# Substitutions in a minibinder against a phage head-tail adaptor

The target is the SPP1 family predicted phage head-tail adaptor from Paenochrobactrum, or possibly one domain of it.

Target sequence: MNTLFMNAGRLRTELKLEALQPQPDDIGGYSETWHEIALIWGQIRAITSSSRFLAQRWHPETTHRITIRFSEAIQAGMRLRKDKRIFHIDAIQDADETRRYQICFVREETS

Starting binder sequence: SEALKAEMIKKLKAEMKKKGITSPLSIRAGTSFLLGFLNGEFENAEDEEEESELDKLNDEVNREDPEAQDFFVDQAQALYEEWRAAQ

Here is the predicted structure of the unmutated complex.
Amino acid sequence: MNTLFMNAGRLRTELKLEALQPQPDDIGGYSETWHEIALIWGQIRAITSSSRFLAQRWHPETTHRITIRFSEAIQAGMRLRKDKRIFHIDAIQDADETRRYQICFVREETS
Amino acid sequence: SEALKAEMIKKLKAEMKKKGITSPLSIRAGTSFLLGFLNGEFENAEDEEEESELDKLNDEVNREDPEAQDFFVDQAQALYEEWRAAQ
């Protein structure tokens, strides 16, 4: 049963995958800065009222689902950037257990 | 430029032909997908699902030949990056 079709033709938004990297400061400590890891293509979908209970039961701050091709590089705690929009990744799920696509449950940062 | 866009479409078709992808459905889907990038149709993509002719076409190709779809999606994305770099 396919209530969600995974379709490469929907991957039309280019996103920057970023991660925090520790950087030594000059006073013996560390600061963290965001570094670009990769550019990826994805589909951004807002959480609708009908899907909200499932997505937000475990991650209540989730605002969007972003579908991408499967990547071993992507992890929760990273973020995706589209121009000025920033989406923090709270969770990642293999969309259909075929290792072709991943769904990122993300929270859009308000500036 | 329109001339550079036409060249990118020609490149996509050539790559699909080299891969053995000759179905008119796949060629139409691939060219429409690349044109979507070149014409800026995806730059303000909404977060909501929309039913469009391109979406229907992509769904049909995905059902009939998902490997062809994967190929032309990868090629179109690469060609768009090349086109963008030339701007």

All structures and changes in binding described here are computed predictions, not measurements.

## Asp55→Glu

When Asp55→Glu is modeled in the binder's third helix, the complex is destabilized. Aspartate forms salt bridges with target Arg10 and Arg12 and also rests against Arg10. Glutamate keeps the bridges but loses the packing, suggesting that its extra methylene spoils the fit. The starting design remains the current lead.

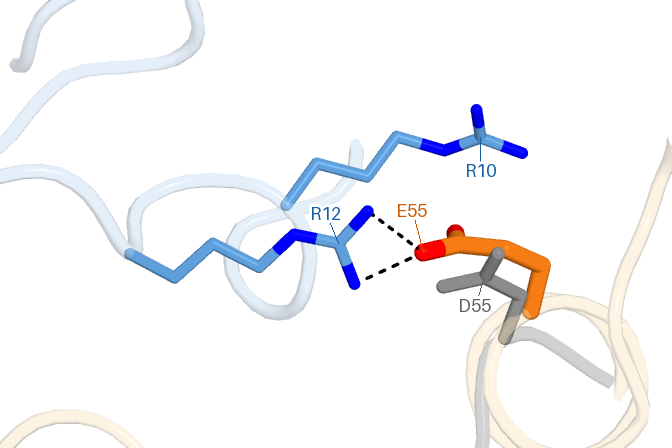
Asp55→Glu beside target Arg10 and Arg12, with the old side chain gray, the new one orange and target residues blue. Each close-up shows one of several predicted models, with close polar atoms joined by dashes; the discussion ignores those that don't recur across predictions.

## Asp70→Gln

Given Asp70→Gln in helix 4, the mutant is expected to fall short of the current lead. Salt bridges to target Arg69 and Arg100 give way to simple packing against Arg69. A new hydrogen bond from the backbone of binder Ala45 to target Lys82 apparently cannot replace the lost charge pairing, and Asp70 stays.

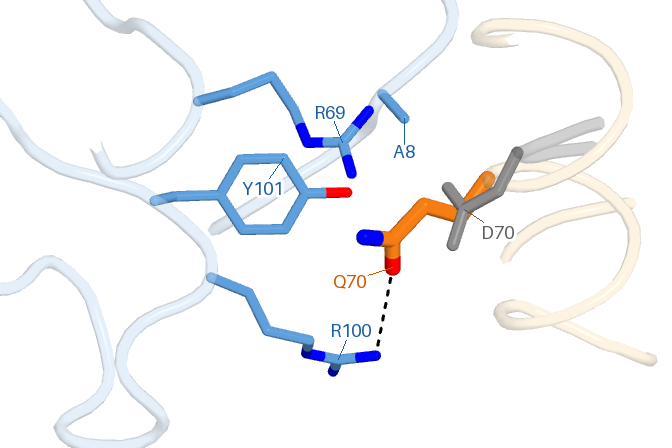
Asp70→Gln with target Ala8, Arg69, Arg100 and Tyr101.

## Val73→Ile

If Val73→Ile is made in helix 4, the binder is predicted to bind worse. Valine sits against target Ala8, while isoleucine also reaches Gly9. The added contact brings no benefit, perhaps because space is tight so near the target's backbone. Valine is kept.

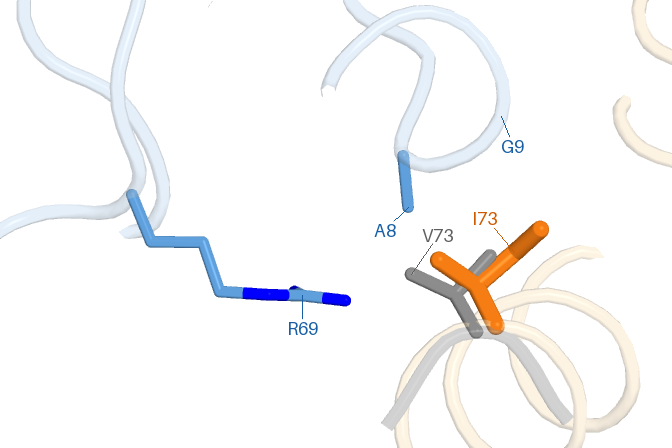
Val73→Ile with target Ala8, Gly9 and Arg69.

## Gln77→His

The Gln77→His form is predicted to grip the target more tightly. At this helix 4 position, both residues hydrogen bond to the backbone of target Leu11 and lie against Trp41. Histidine also packs against Leu11, so its ring plausibly fills the site better while preserving the polar contact. Although binder Phe33 loses touch with target Arg12, this mutant becomes the current lead.

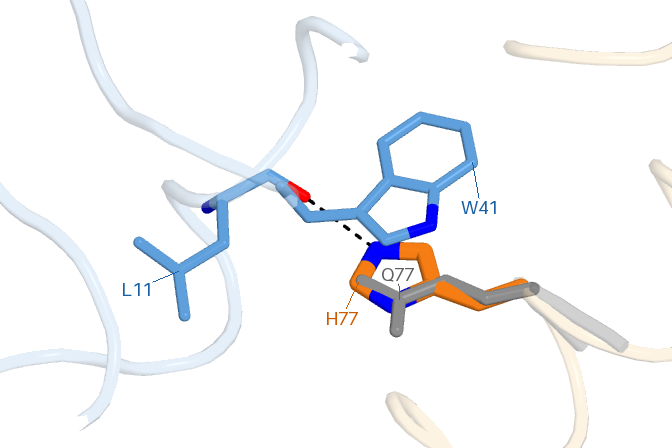
Gln77→His with target Leu11 and Trp41.

## Asn62→Asp

Modeling Asn62→Asp in helix 3 stabilizes the complex. The side chain still rests on target Asn7 but gives up a hydrogen bond to the backbone of Met6, so the contacts do not explain the gain. Negative charge may simply suit this arginine-rich surface. Asp62 joins His77 in the current lead.

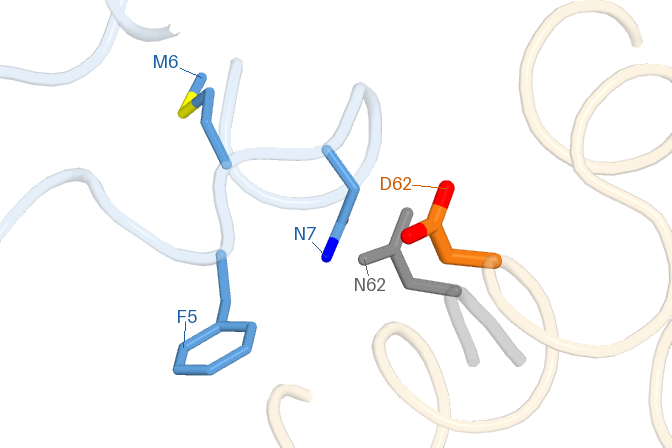
Asn62→Asp with target Phe5, Met6 and Asn7.

## Gln75→Glu

With Gln75→Glu, the mutant is expected to bind about as well as the current lead. Neither residue makes a lasting target contact from this spot on helix 4, which probably explains why the added charge matters little. The substitution is not carried forward.

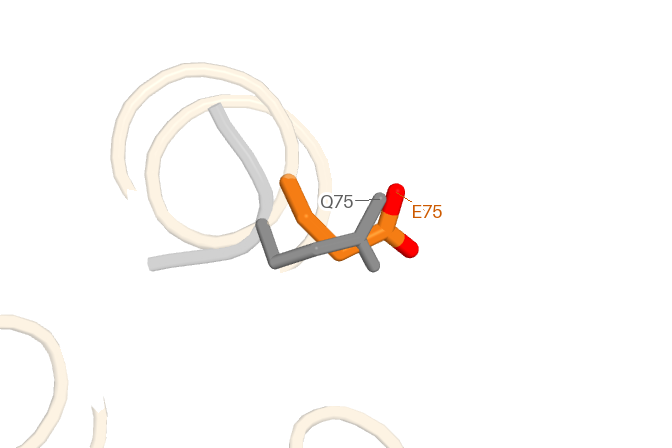
Gln75→Glu, with no target residue near enough to draw.

## Asp47→Ser

If Asp47→Ser is made, predicted binding stays about the same. This loop aspartate only grazes target Ala46, whereas serine hydrogen bonds to Gln43 and pairs backbone to backbone with Ile44. However, binder Glu46 now approaches target Glu108, and repulsion may offset the new bonds. The current lead keeps Asp47.

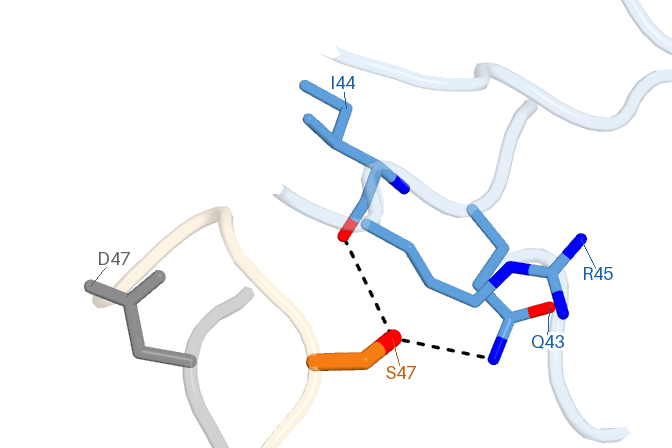
Asp47→Ser with target Gln43, Ile44 and Arg45, the old binder overlaid on the new pose.

## Val73→Phe

The Val73→Phe form is predicted to hold the target far less tightly. Like valine, phenylalanine touches target Ala8, but binder Gln69 loses its hydrogen bond to target Asn7, and binder Glu46 and His77 lose their packing against target Ile44 and Leu11, respectively. Binder Asp47 does gain a salt bridge to target Arg85. Together with the isoleucine result, this suggests that bulk here disturbs the fit, and Val73 stays.

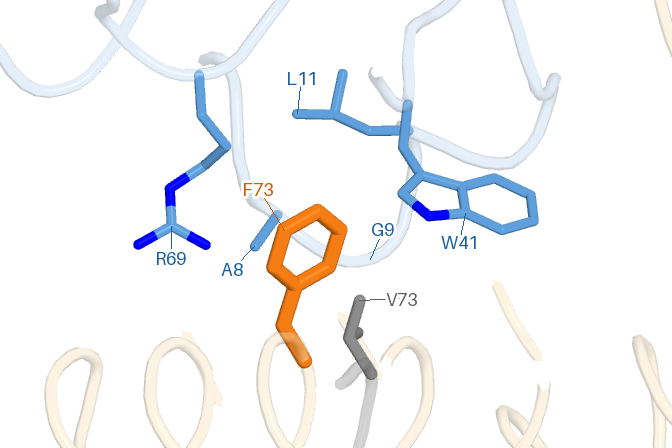
Val73→Phe with target Ala8, Gly9, Leu11, Trp41 and Arg69.

## Asp70→Tyr

When Asp70→Tyr is modeled, the complex is greatly destabilized. Tyrosine hydrogen bonds to target Arg69 and lies against Arg69, Arg100 and Tyr101, but the salt bridge to Arg69 is gone. Elsewhere, the binder gains polar contacts with target His64, Arg85 and Arg100 while losing packing at Asn7 and Ile44. As with glutamine, neutral contacts seem a poor substitute for charge, so Asp70 is retained.

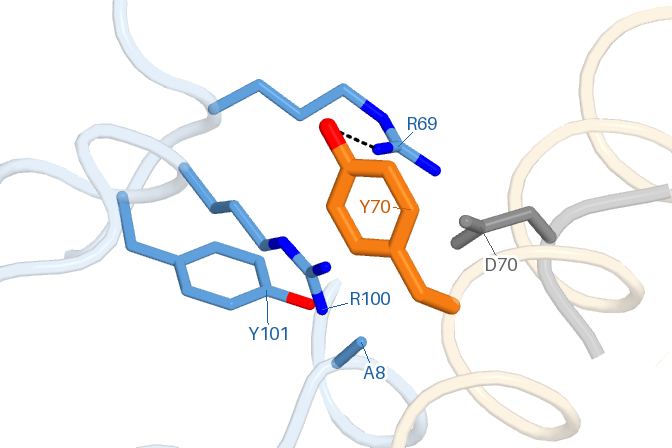
Asp70→Tyr with target Ala8, Arg69, Arg100 and Tyr101.

## Phe42→Thr

Given Phe42→Thr, the mutant is expected to bind more weakly than the current lead. The loop phenylalanine leans on target Arg12, which threonine hardly reaches. Binder Leu54 picks up contact with that arginine, while binder His77 stops packing against target Leu11. A broad aromatic face probably supports arginine better than a short polar group, and Phe42 stays.

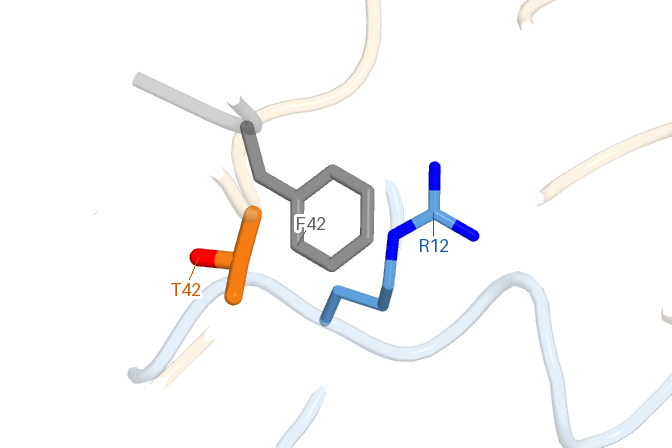
Phe42→Thr beside target Arg12.

## His77→Phe

If His77→Phe is made, the binder is expected to bind worse. Phenylalanine still meets target Trp41, but it loses both the packing against Leu11 and the hydrogen bond to its backbone. Glutamine offers a polar group and phenylalanine a ring; histidine likely beats both by combining the two, and it is kept.

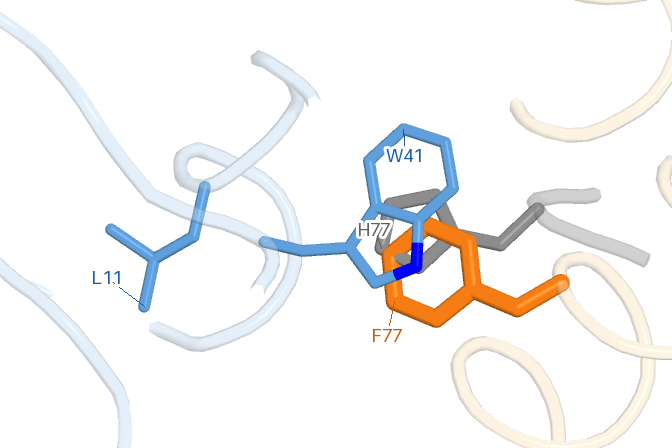
His77→Phe with target Leu11 and Trp41.

## Asp55→Trp

The Asp55→Trp form has a looser predicted grip. Tryptophan lies against target Arg10 and Arg12 but cannot form their salt bridges. New contacts from binder Leu54 to target Arg12 and binder Glu81 to target Trp41 do not make up the difference. Since glutamate also falls short, the site seems to prefer a side chain both short and acidic. Asp55 remains.

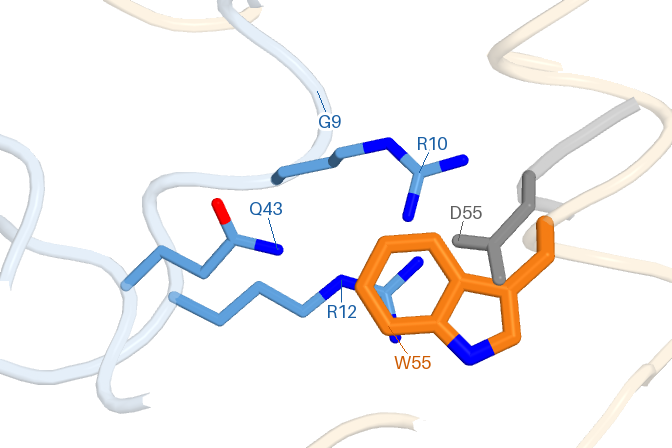
Asp55→Trp with target Gly9, Arg10, Arg12 and Gln43.

## Gln69→Ala

Modeling Gln69→Ala in helix 4 gives a less stable complex. Glutamine hydrogen bonds to target Asn7 and nestles against Asn7 and Ala8, whereas alanine merely brushes Ala8. Losing both reach and a polar group is the likely cost, and the current lead is unchanged.

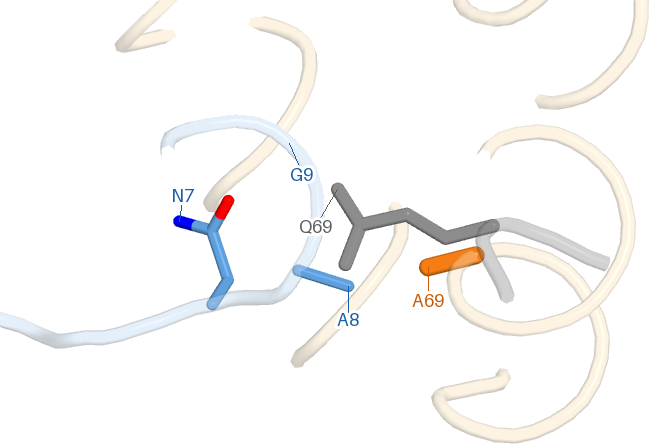
Gln69→Ala with target Asn7, Ala8 and Gly9.

## Gln69→Arg

With Gln69→Arg, binding is expected to fall far below that of the current lead. Arginine preserves glutamine's contacts and adds a hydrogen bond to target Tyr101, but brings positive charge close to target Arg69 and Arg100. Repulsion, perhaps with the lost packing of binder His77 against target Leu11, appears to outweigh new polar contacts elsewhere with target Arg12 and Trp41. Gln69 stays.

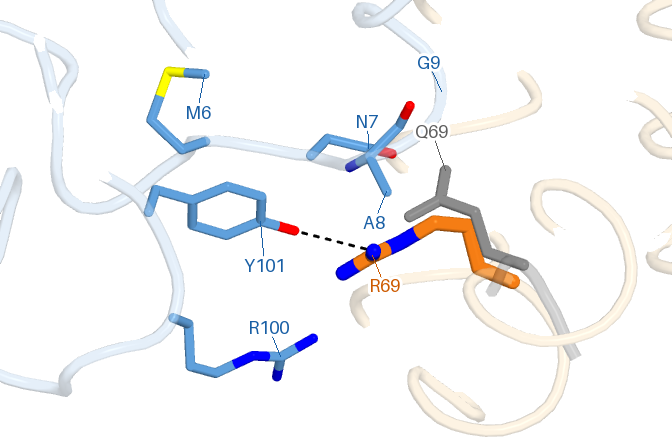
Gln69→Arg with target residues including Asn7, Ala8, Arg100 and Tyr101.

## Asp47→Glu

If Asp47→Glu is made, the binder is predicted to bind about equally well. In place of a glancing contact with target Ala46, glutamate forms a salt bridge with Arg10, packs and hydrogen bonds with Gln43, and pairs with the backbone of Ile44. These contacts do not explain why nothing is gained. The substitution is set aside.

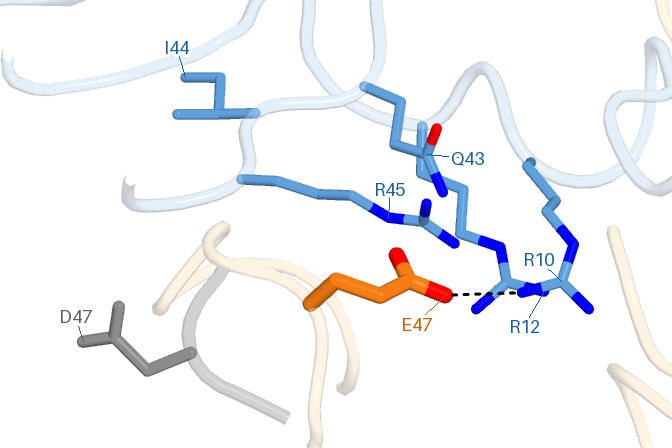
Asp47→Glu with target Arg10, Arg12, Gln43, Ile44 and Arg45, the old binder overlaid on the new pose.

## Tyr80→Ile

The Tyr80→Ile form is computed to grip the target more tightly. Both side chains pack against target Trp41 from helix 4, but with isoleucine, neighboring binder Glu81 gains a hydrogen bond to that tryptophan. The smaller residue may let the helix settle better around the ring, though the same bond also appears in two poorer mutants and is no guarantee of improvement. Ile80 enters the current lead.

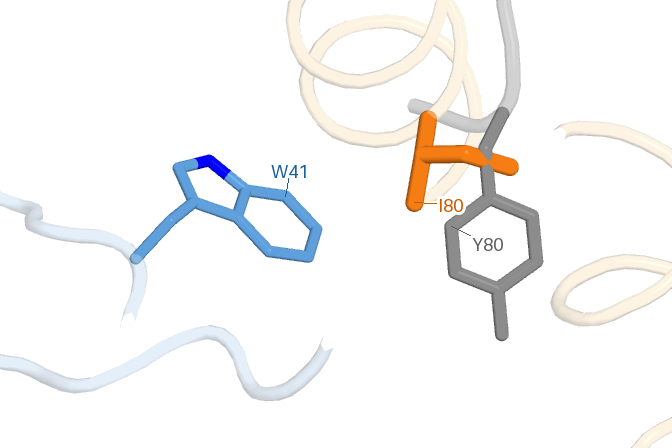
Tyr80→Ile beside target Trp41.

## Phe33→Ile

When Phe33→Ile is modeled in helix 2, the complex is essentially unaffected. Phenylalanine rests on target Gly9 and isoleucine scarcely reaches it, suggesting that this contact contributes little. Phe33 is kept.

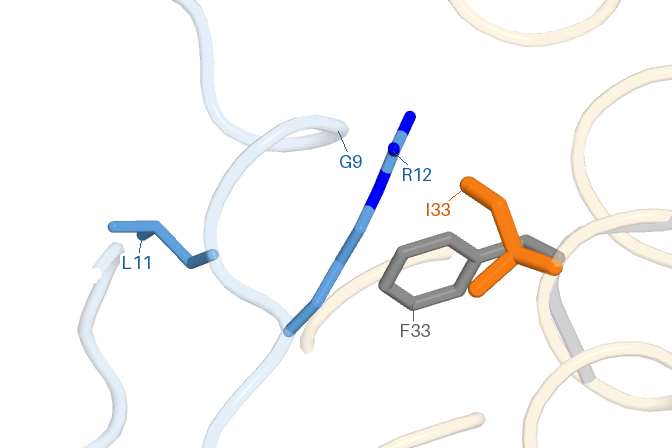
Phe33→Ile with target Gly9, Leu11 and Arg12.

## The final design

The best design carries Asn62→Asp/Gln77→His/Tyr80→Ile. It is predicted to bind far better than the starting design, and its interface is modeled with confidence.

Final binder sequence: SEALKAEMIKKLKAEMKKKGITSPLSIRAGTSFLLGFLNGEFENAEDEEEESELDKLNDEVDREDPEAQDFFVDQAHALIEEWRAAQ

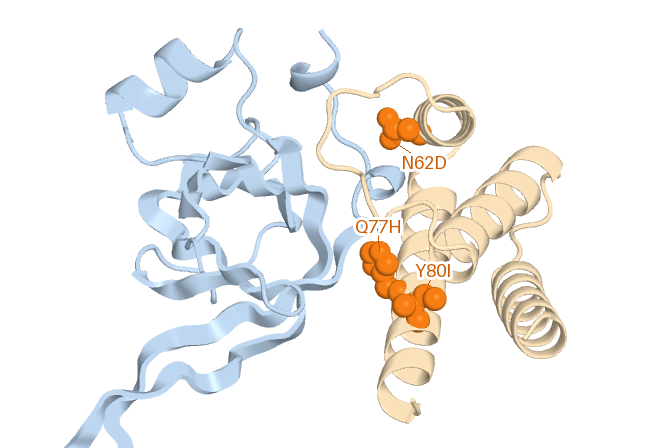
The whole final complex, with the target pale blue, the binder pale orange and side chains that differ from the start as orange spheres.

## What this target wants from a binder

The predictions favor short acidic side chains facing the target's arginines. In the final model, binder Asp55 pairs with target Arg12, and binder Asp70 with target Arg69 and Arg100. Binder Glu46, Asp59, Asp74 and Arg84 add salt bridges whose importance is untested. Around target Asn7 and Ala8, the preferred binder residues are aspartate at 62, neutral, polar glutamine at 69 and compact valine at 73.

At target Leu11 and Trp41, the predictions favor a ring that can hydrogen bond, binder His77, with isoleucine rather than tyrosine at 80. Aromatic binder Phe42 is preferred to threonine against target Arg12. The substitutions tried at binder positions 33, 47 and 75 make little difference.

The predictions argue against enlarging binder Val73, removing the charge at 55 or 70, lengthening Asp55, and placing a very small or positive side chain at 69. Extra contacts alone do not ensure better predicted binding; matching size and charge to each site appears to matter more.